# A nanobody against Erwinia fumarate hydratase

Target, fumarate hydratase from Erwinia (possibly a single domain): MNVPDKDSEYPSDICAVVGRAVAQLISTNEAINKHSVLLVLHEHSEQTNDEALKSVYLLAFRAILERFH

Starting nanobody, numbered sequentially along the chain: EVQLVESGGGLVQPGGSLRLSCAASGFSLGSMKIIGWVRRAPGKGEELVARILPLSGITSYADSVKGRFTISADISKNTAYLQMNSLRVEDTAVYYCAKLKRWYSDSVSSVDYWGQGTLVTVSS

In silico complex, binder last:
């Protein structure tokens, strides 16, 4: 039985939204780099009206920006 | 309420330079927002000439202005700029500051909010 991890401990909501951004880049056969990840994070943030989730996207965006030159 | 207030338009000779400013209010350029410049010239419709995601500094330019125009932002002043160099008669247009919803659309349908526009006339 191939059961997904039901109680996945993402390191944080930040890791989850970055993972989705990378998954989109893979599914669209796009290069994965600082700029492409940042632009997908922006796109995903604009697709929600949940202000708490938007805050997670902003934190993820800043984390990518600060960690990648 | 989002507001975008342009300034810096005017009359300039071909080969000259102008710097347009866009003071933003109602949102922060230090957030995940895109700001850009759209121009409207008679007979040409709307053209997105430049855009920036100020938090990251990612920019994009229309081919018609690449190498001549530079978009920038000063987050501390909540202001975006368009430096226009080597101006040509065909650059004559009303220039609008715009807040954009999407990066990958060249269509003005991605414009969320428009400024009032500032006229740039390039003429001898």
């Amino acid at each position: 039985m191939n059961v997904p991890d039901k109680d996945s401990e993402y390191p944080s909501d930040i890791c989850a939204v970055v993972g989705r951004a990378v998954a989109q880049l893979i599914s669209t056969n796009e290069a994965i780099n600082k700029h492409s990840v940042l632009l997908v994070l922006h796109e995903h943030s604009e697709q929600t009206n949940d202000e708490a989730l938007k805050s997670v996207y902003l934190l993820a965006f800043r984390a990518i920006l600060e960690r990648f030159h | 309420e989002v507001q975008l207030v342009e300034s810096g338009g005017g009359l300039v000779q071909p080969g000259g330079s102008l710097r347009l400013s866009c003071a933003a209010s109602g949102f922060s350029l230090g957030s995940m927002k895109i700001i850009g410049w759209v121009r409207r010239a008679p007979g040409k419709g709307e053209e997105l000439v430049a855009r920036i995601l100020p938090l990251s500094g990612i920019t994009s330019y229309a081919d018609s202005v690449k190498g001549r125009f530079t978009i920038s932002a000063d987050i501390s002043k909540n202001t975006a700029y368009l430096q226009m160099n080597s101006l040509r008669v065909e650059d004559t247009a009303v220039y609008y500051c715009a807040k954009l919803k999407r990066w990958y659309s060249d269509s003005v349908s991605s414009v969320d909010y428009w400024g009032q526009g500032t006229l740039v006339t390039v003429s001898s």

Every outcome and contact below reflects how a structure prediction model saw the interface; none was measured in a laboratory.

## The CDR loops and the target's helices

The first trial combined L53H in CDR2 with W103Y in CDR3, and the variant underperformed the starting design in silico. The binder's L53 had rested against target H42 and F61, and its W103 against target L39. The variant could not be placed reliably. Both substitutions added polarity at largely nonpolar contacts, so either could have been responsible.

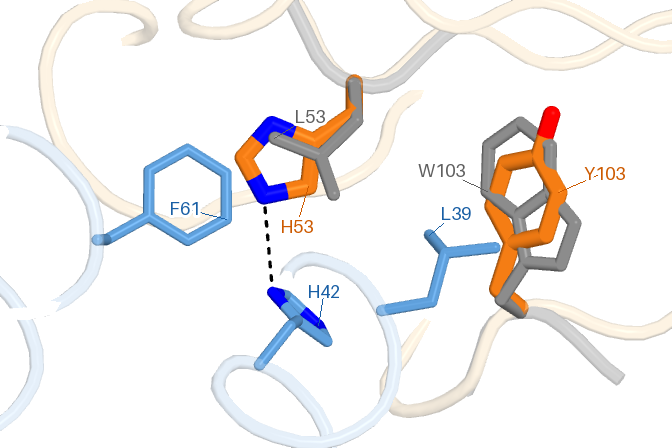
L53H and W103Y near target L39, H42 and F61, with old side chains in gray, new ones in orange and target residues in blue. Here and below, any dashes link polar atoms that lie close in one sampled model; the description keeps to bonds found in a majority of the models.

K33R, in CDR1, came out behind in the prediction. The lysine had formed a salt bridge with target E46 while lying near the like-charged target K54. Arginine kept the positive charge, which suggested that charge alone was not enough, but its modelled position was too uncertain to say more.

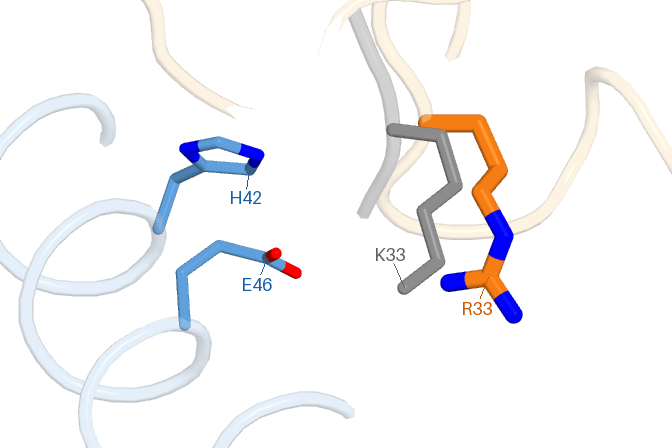
K33R beside target H42 and E46.

M32L was predicted to weaken binding. The methionine had nestled among target L41, H42, Y57, L58 and F61, a mostly hydrophobic patch. No dependable pose emerged with leucine, which is similarly greasy, so side-chain shape was the likelier issue.

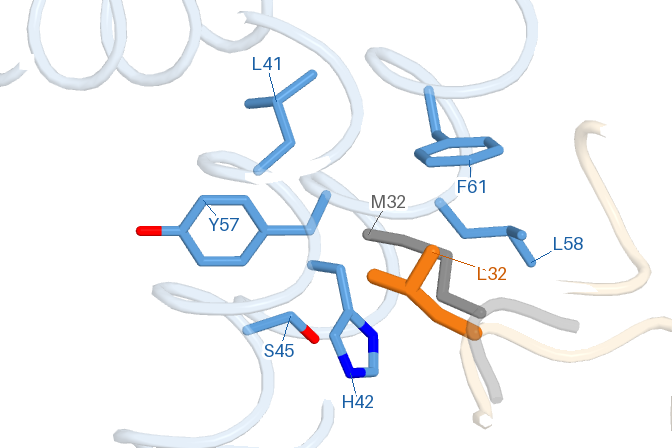
M32L among target L41, H42, S45, Y57, L58 and F61.

With I58H in CDR2, the nanobody underperformed in silico. Isoleucine had covered target H35, L38 and L39. The variant's placement was uncertain, but a polar imidazole was plausibly a poorer partner for those leucines.

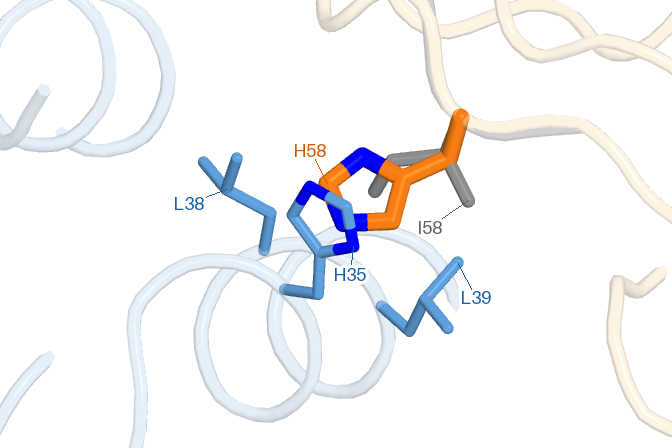
I58H, overlaid on the earlier design's pose, near target H35, L38 and L39.

The next trial, W103M, came out behind in the prediction, leaving the starting design as the current lead. Tryptophan had lain against target L39, and the methionine variant found no reliable arrangement. A slim, flexible chain may have been unable to replace the broad indole surface.

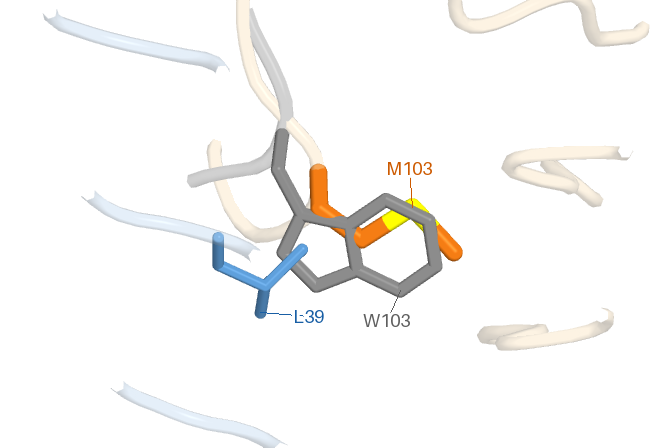
W103M next to target L39.

M32I and I34V, made together in CDR1, were predicted to strengthen binding greatly, and this variant became the current lead. I32 kept methionine's contacts with target H42, Y57, L58 and F61, though not L41, while V34 still met target H42. In CDR3, K99 gained a salt bridge to target E46 and R102 settled against target E43, although D112 also came near the like-charged E46. The shorter, beta-branched side chains may have let the nanobody seat differently and engage CDR3. Neither substitution could be credited alone.

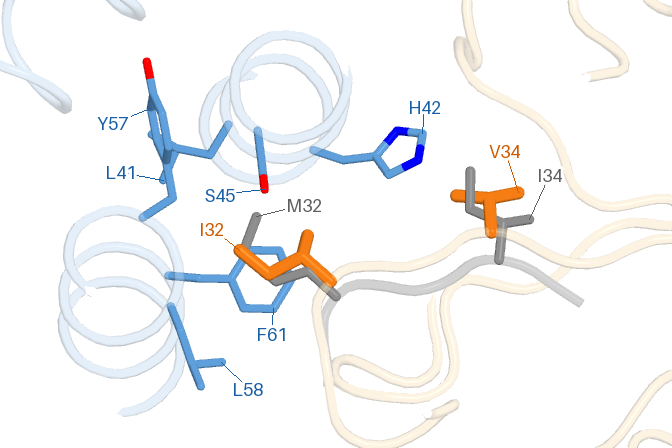
M32I and I34V with target L41, H42, S45, Y57, L58 and F61.

## Around target F61 and R62

Pairing S56W with L100N put the variant far behind the current lead in the prediction. The binder's S56 had sat against target F61, and L100 had made a backbone hydrogen bond with target H42. No trustworthy pose remained. Tryptophan may have crowded a tight space, though asparagine could also have disturbed CDR3.

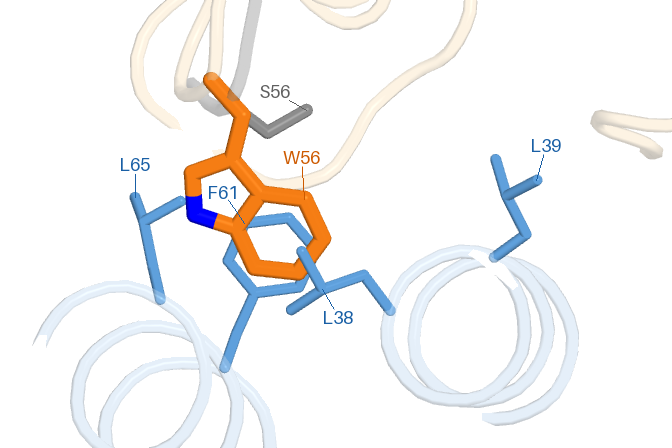
S56W, overlaid on the earlier design's pose, near target L38, L39, F61 and L65.

The G30L variant was predicted to bind more weakly. Leucine only grazed target R62, as glycine did in the current lead, but nearby binder I32 lost its packing against target H42 and L58. In exchange, I32 gained a backbone hydrogen bond with H42 and contact with target S45, and binder Y104 reached target E43. Glycine permits backbone angles that other residues resist, so replacing it may have shifted CDR1.

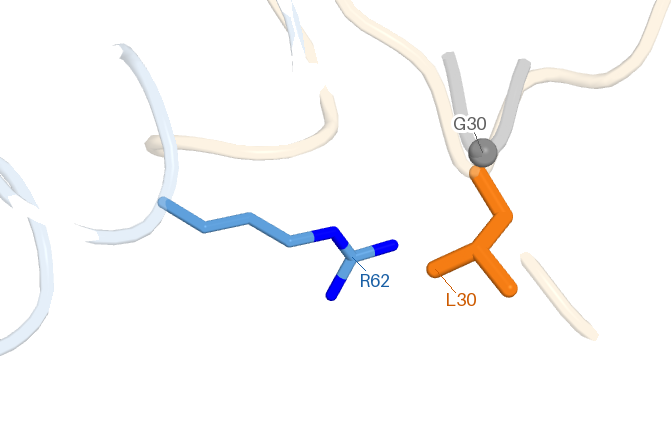
G30L beside target R62.

I32V underperformed by a wide margin in silico. Isoleucine had fitted among target H42, Y57, L58 and F61, whereas the valine variant could not be positioned with confidence. Valine keeps the beta branch but is a carbon shorter, and probably left this patch underfilled.

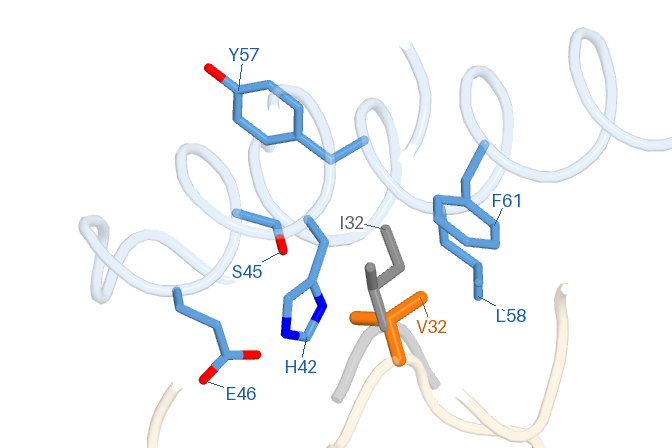
I32V among target H42, S45, E46, Y57, L58 and F61.

Together, L55E and L100Q were predicted to weaken binding sharply. The binder's L55 had leaned on target F61, and L100 had supplied the backbone bond to target H42; the new contacts could not be read reliably. Burying a carboxylate against a phenyl ring is generally costly, but the glutamine may have contributed too.

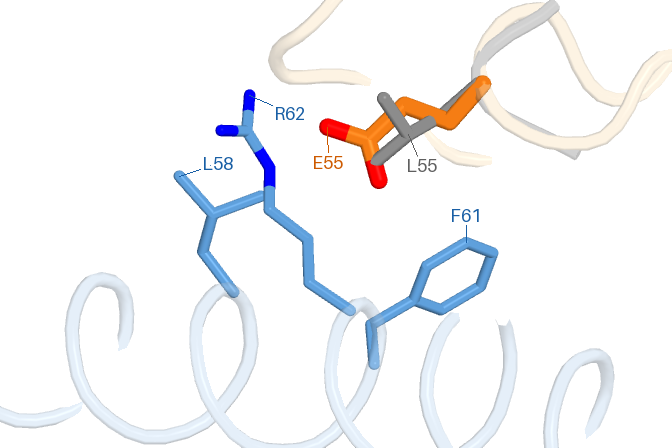
L55E, overlaid on the earlier design's pose, near target L58, F61 and R62.

## Target H42, E46 and their surroundings

A trial joining K33S with K101R outperformed the current lead in silico, and both substitutions were carried forward. Serine gave up the salt bridge to target E46 and only brushed H42 and E46, but it also removed a positive charge from beside target K54. R101, like the lysine before it, made only glancing contact with target H42, E43 and E46. Relief of repulsion may have outweighed the lost bridge, especially as binder K99 already paired with E46, although the two substitutions were never separated.

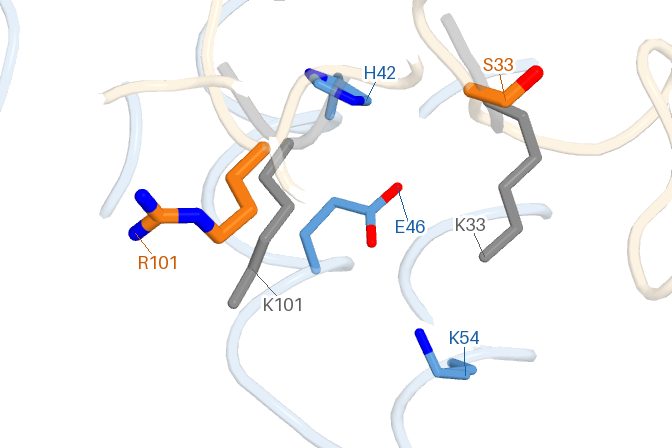
K33S and K101R with target H42, E46 and K54.

L53D with R101Y came out far behind in the prediction. Binder L53 had been in contact with target F61, while R101 had only skimmed the target. The variant had no dependable pose. A charged aspartate at a hydrophobic contact was a reasonable suspect, without clearing the tyrosine.

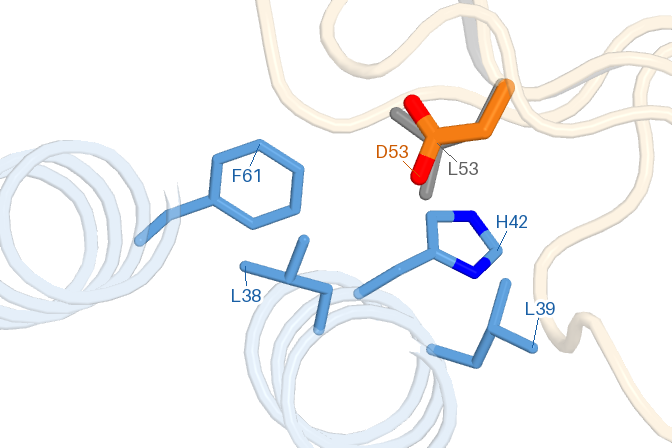
L53D, overlaid on the earlier design's pose, near target L38, L39, H42 and F61.

The variant carrying L53F and I58R was predicted to bind much more weakly. These substitutions replaced aliphatic partners of target F61 and of target H35, L38 and L39, and the resulting placement was uncertain. The ring may have been too bulky, the arginine too polar, or both.

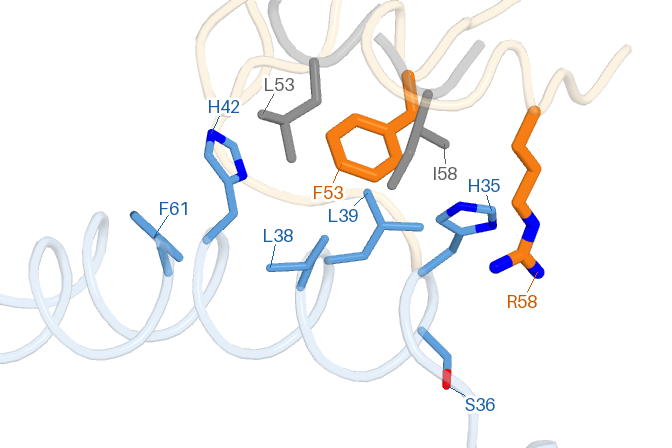
L53F and I58R with target H35, S36, L38, L39, H42 and F61.

S31T plus S33A underperformed in silico. Binder S31 had made no consistent contact, and threonine lightly touched target L58. Alanine retained serine's faint contact with target H42 but not with E46. Elsewhere, binder G30 and W103 gained backbone hydrogen bonds with target R62 and E43, respectively, and R101 pressed against target E46. These contacts, mostly gains, did not explain the outcome.

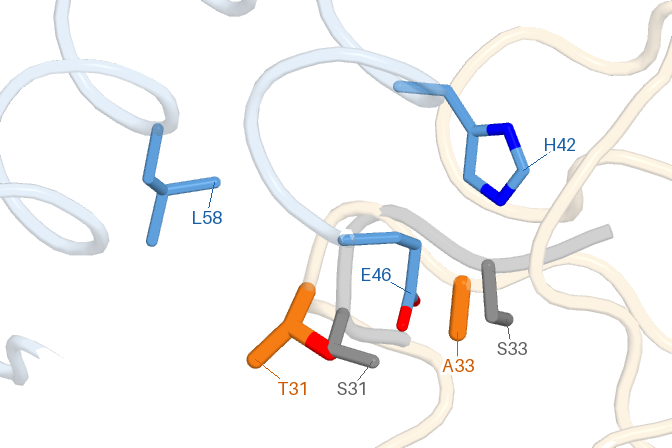
S31T and S33A near target H42, E46 and L58.

## The hydrophobic face from target L39 to L65

S56N was predicted to weaken binding substantially. Asparagine kept serine's contact with target F61 and also reached L65, but binder I58 lost its contact with target L38. The larger, polar amide may have been hard to accommodate on this nonpolar surface without displacing neighbouring residues.

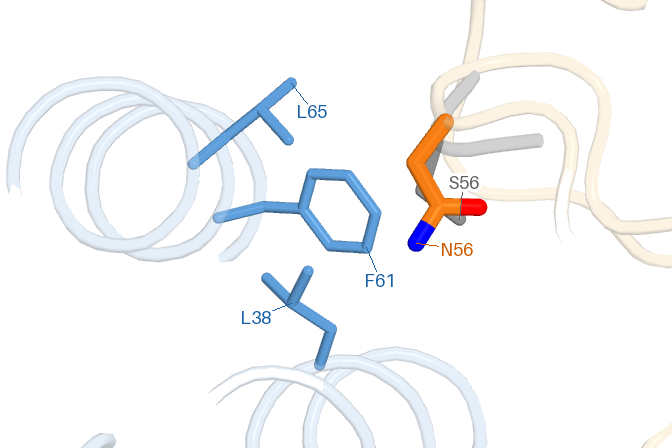
S56N beside target L38, F61 and L65.

In the next trial, L55I fell far behind in the prediction. Both isomers lay against target F61, so the contacts offered no explanation. Moving the branch closer to the backbone may have altered the fit or the loop's shape.

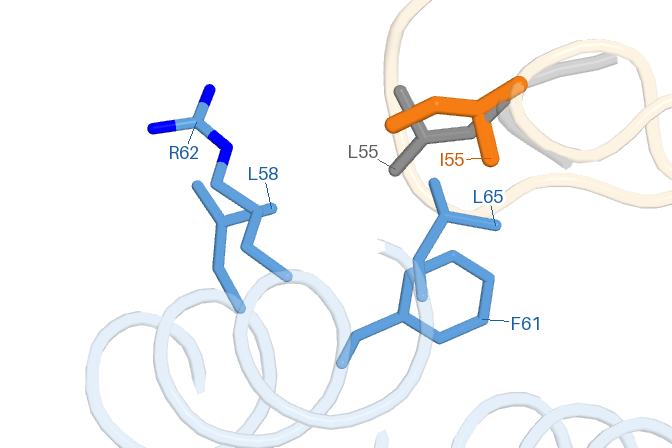
L55I near target L58, F61, R62 and L65.

W103Y, this time alone, underperformed the current lead in silico. Tyrosine still met target L39, as tryptophan had. Taken with the methionine trial, this suggested that the larger indole served the position better than a smaller ring or a flexible chain.

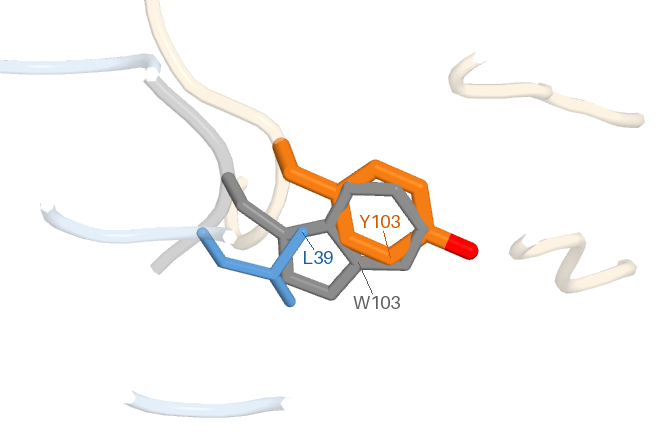
W103Y next to target L39.

Combining G30L with I32L gave a variant predicted to bind far more weakly. L30 again only skirted target R62. L32 kept isoleucine's partners and added target L41 and a backbone hydrogen bond with H42. In CDR3, R101 gained packing against target E46, and W103 and Y104 gained backbone bonds with target E43, while L100 lost its bond with H42. Leucine had already fared poorly at each position separately, and a busier interface evidently did not imply a better fit.

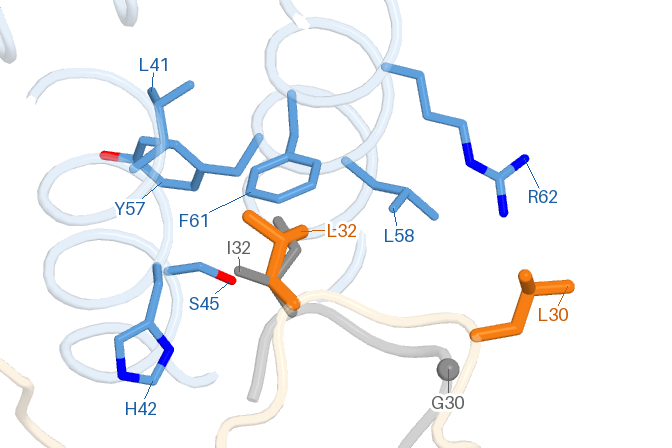
G30L and I32L with target L41, H42, S45, Y57, L58, F61 and R62.

S56A came out ahead in the prediction and was kept. Alanine rested against target F61 just as serine had. Dropping the hydroxyl probably made the residue easier to bury without adding bulk, consistent with the poor results for asparagine and for the pair that included tryptophan.

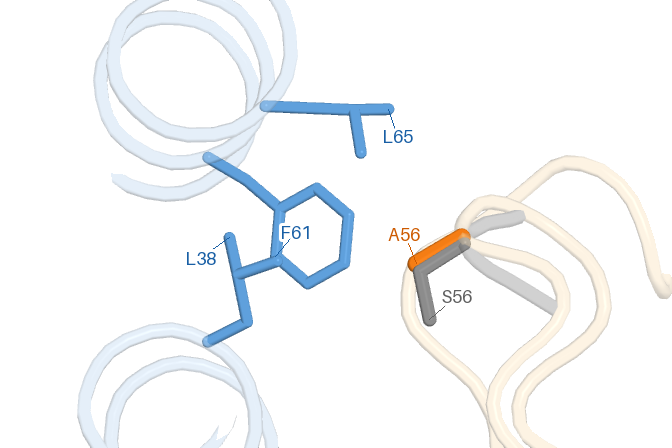
S56A beside target L38, F61 and L65.

## The interface as a whole

The best design overall carried M32I, K33S, I34V, S56A and K101R. It far outperformed the starting nanobody in silico, with a confidently modelled interface.

Final sequence: EVQLVESGGGLVQPGGSLRLSCAASGFSLGSISVIGWVRRAPGKGEELVARILPLAGITSYADSVKGRFTISADISKNTAYLQMNSLRVEDTAVYYCAKLRRWYSDSVSSVDYWGQGTLVTVSS

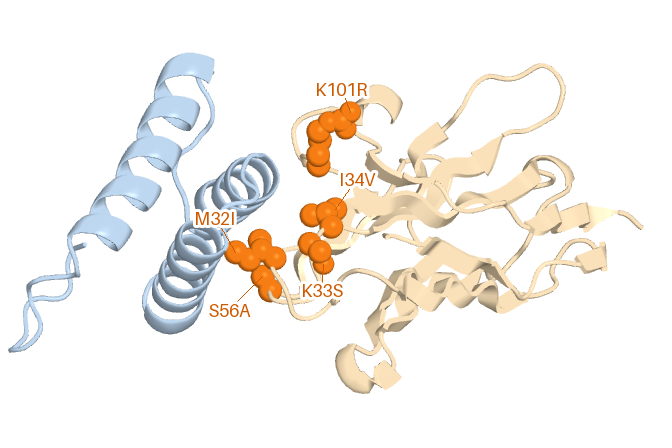
The final complex, with the target in pale blue, the binder in pale orange and side chains that differ from the start as orange spheres.

The predictions favored closely sized hydrophobic side chains against this target's helices. In CDR1, that meant isoleucine at 32 against target H42, Y57, L58 and F61, accompanied by V34 and with glycine retained at 30. In CDR2, leucines at 53 and 55 and a small alanine at 56 gathered around target F61, while I58 covered target H35, L38 and L39. In CDR3, tryptophan was preferred at 103 against target L39, and Y104, which was never varied, met target E30, S36, L39 and V40.

Polar contacts came from CDR3: K99 paired with target E46 despite the nearby binder D112, R102 lay against target E43, and L100 made a backbone bond with target H42. A salt bridge from binder position 33 was dispensable when serine came with R101.

The predictions argued against shrinking or rebranching I32, rebranching L55, enlarging positions 30 or 56, and trimming W103. They also disfavored polar or charged residues at 53, 55 and 58, though most of that evidence came from paired substitutions.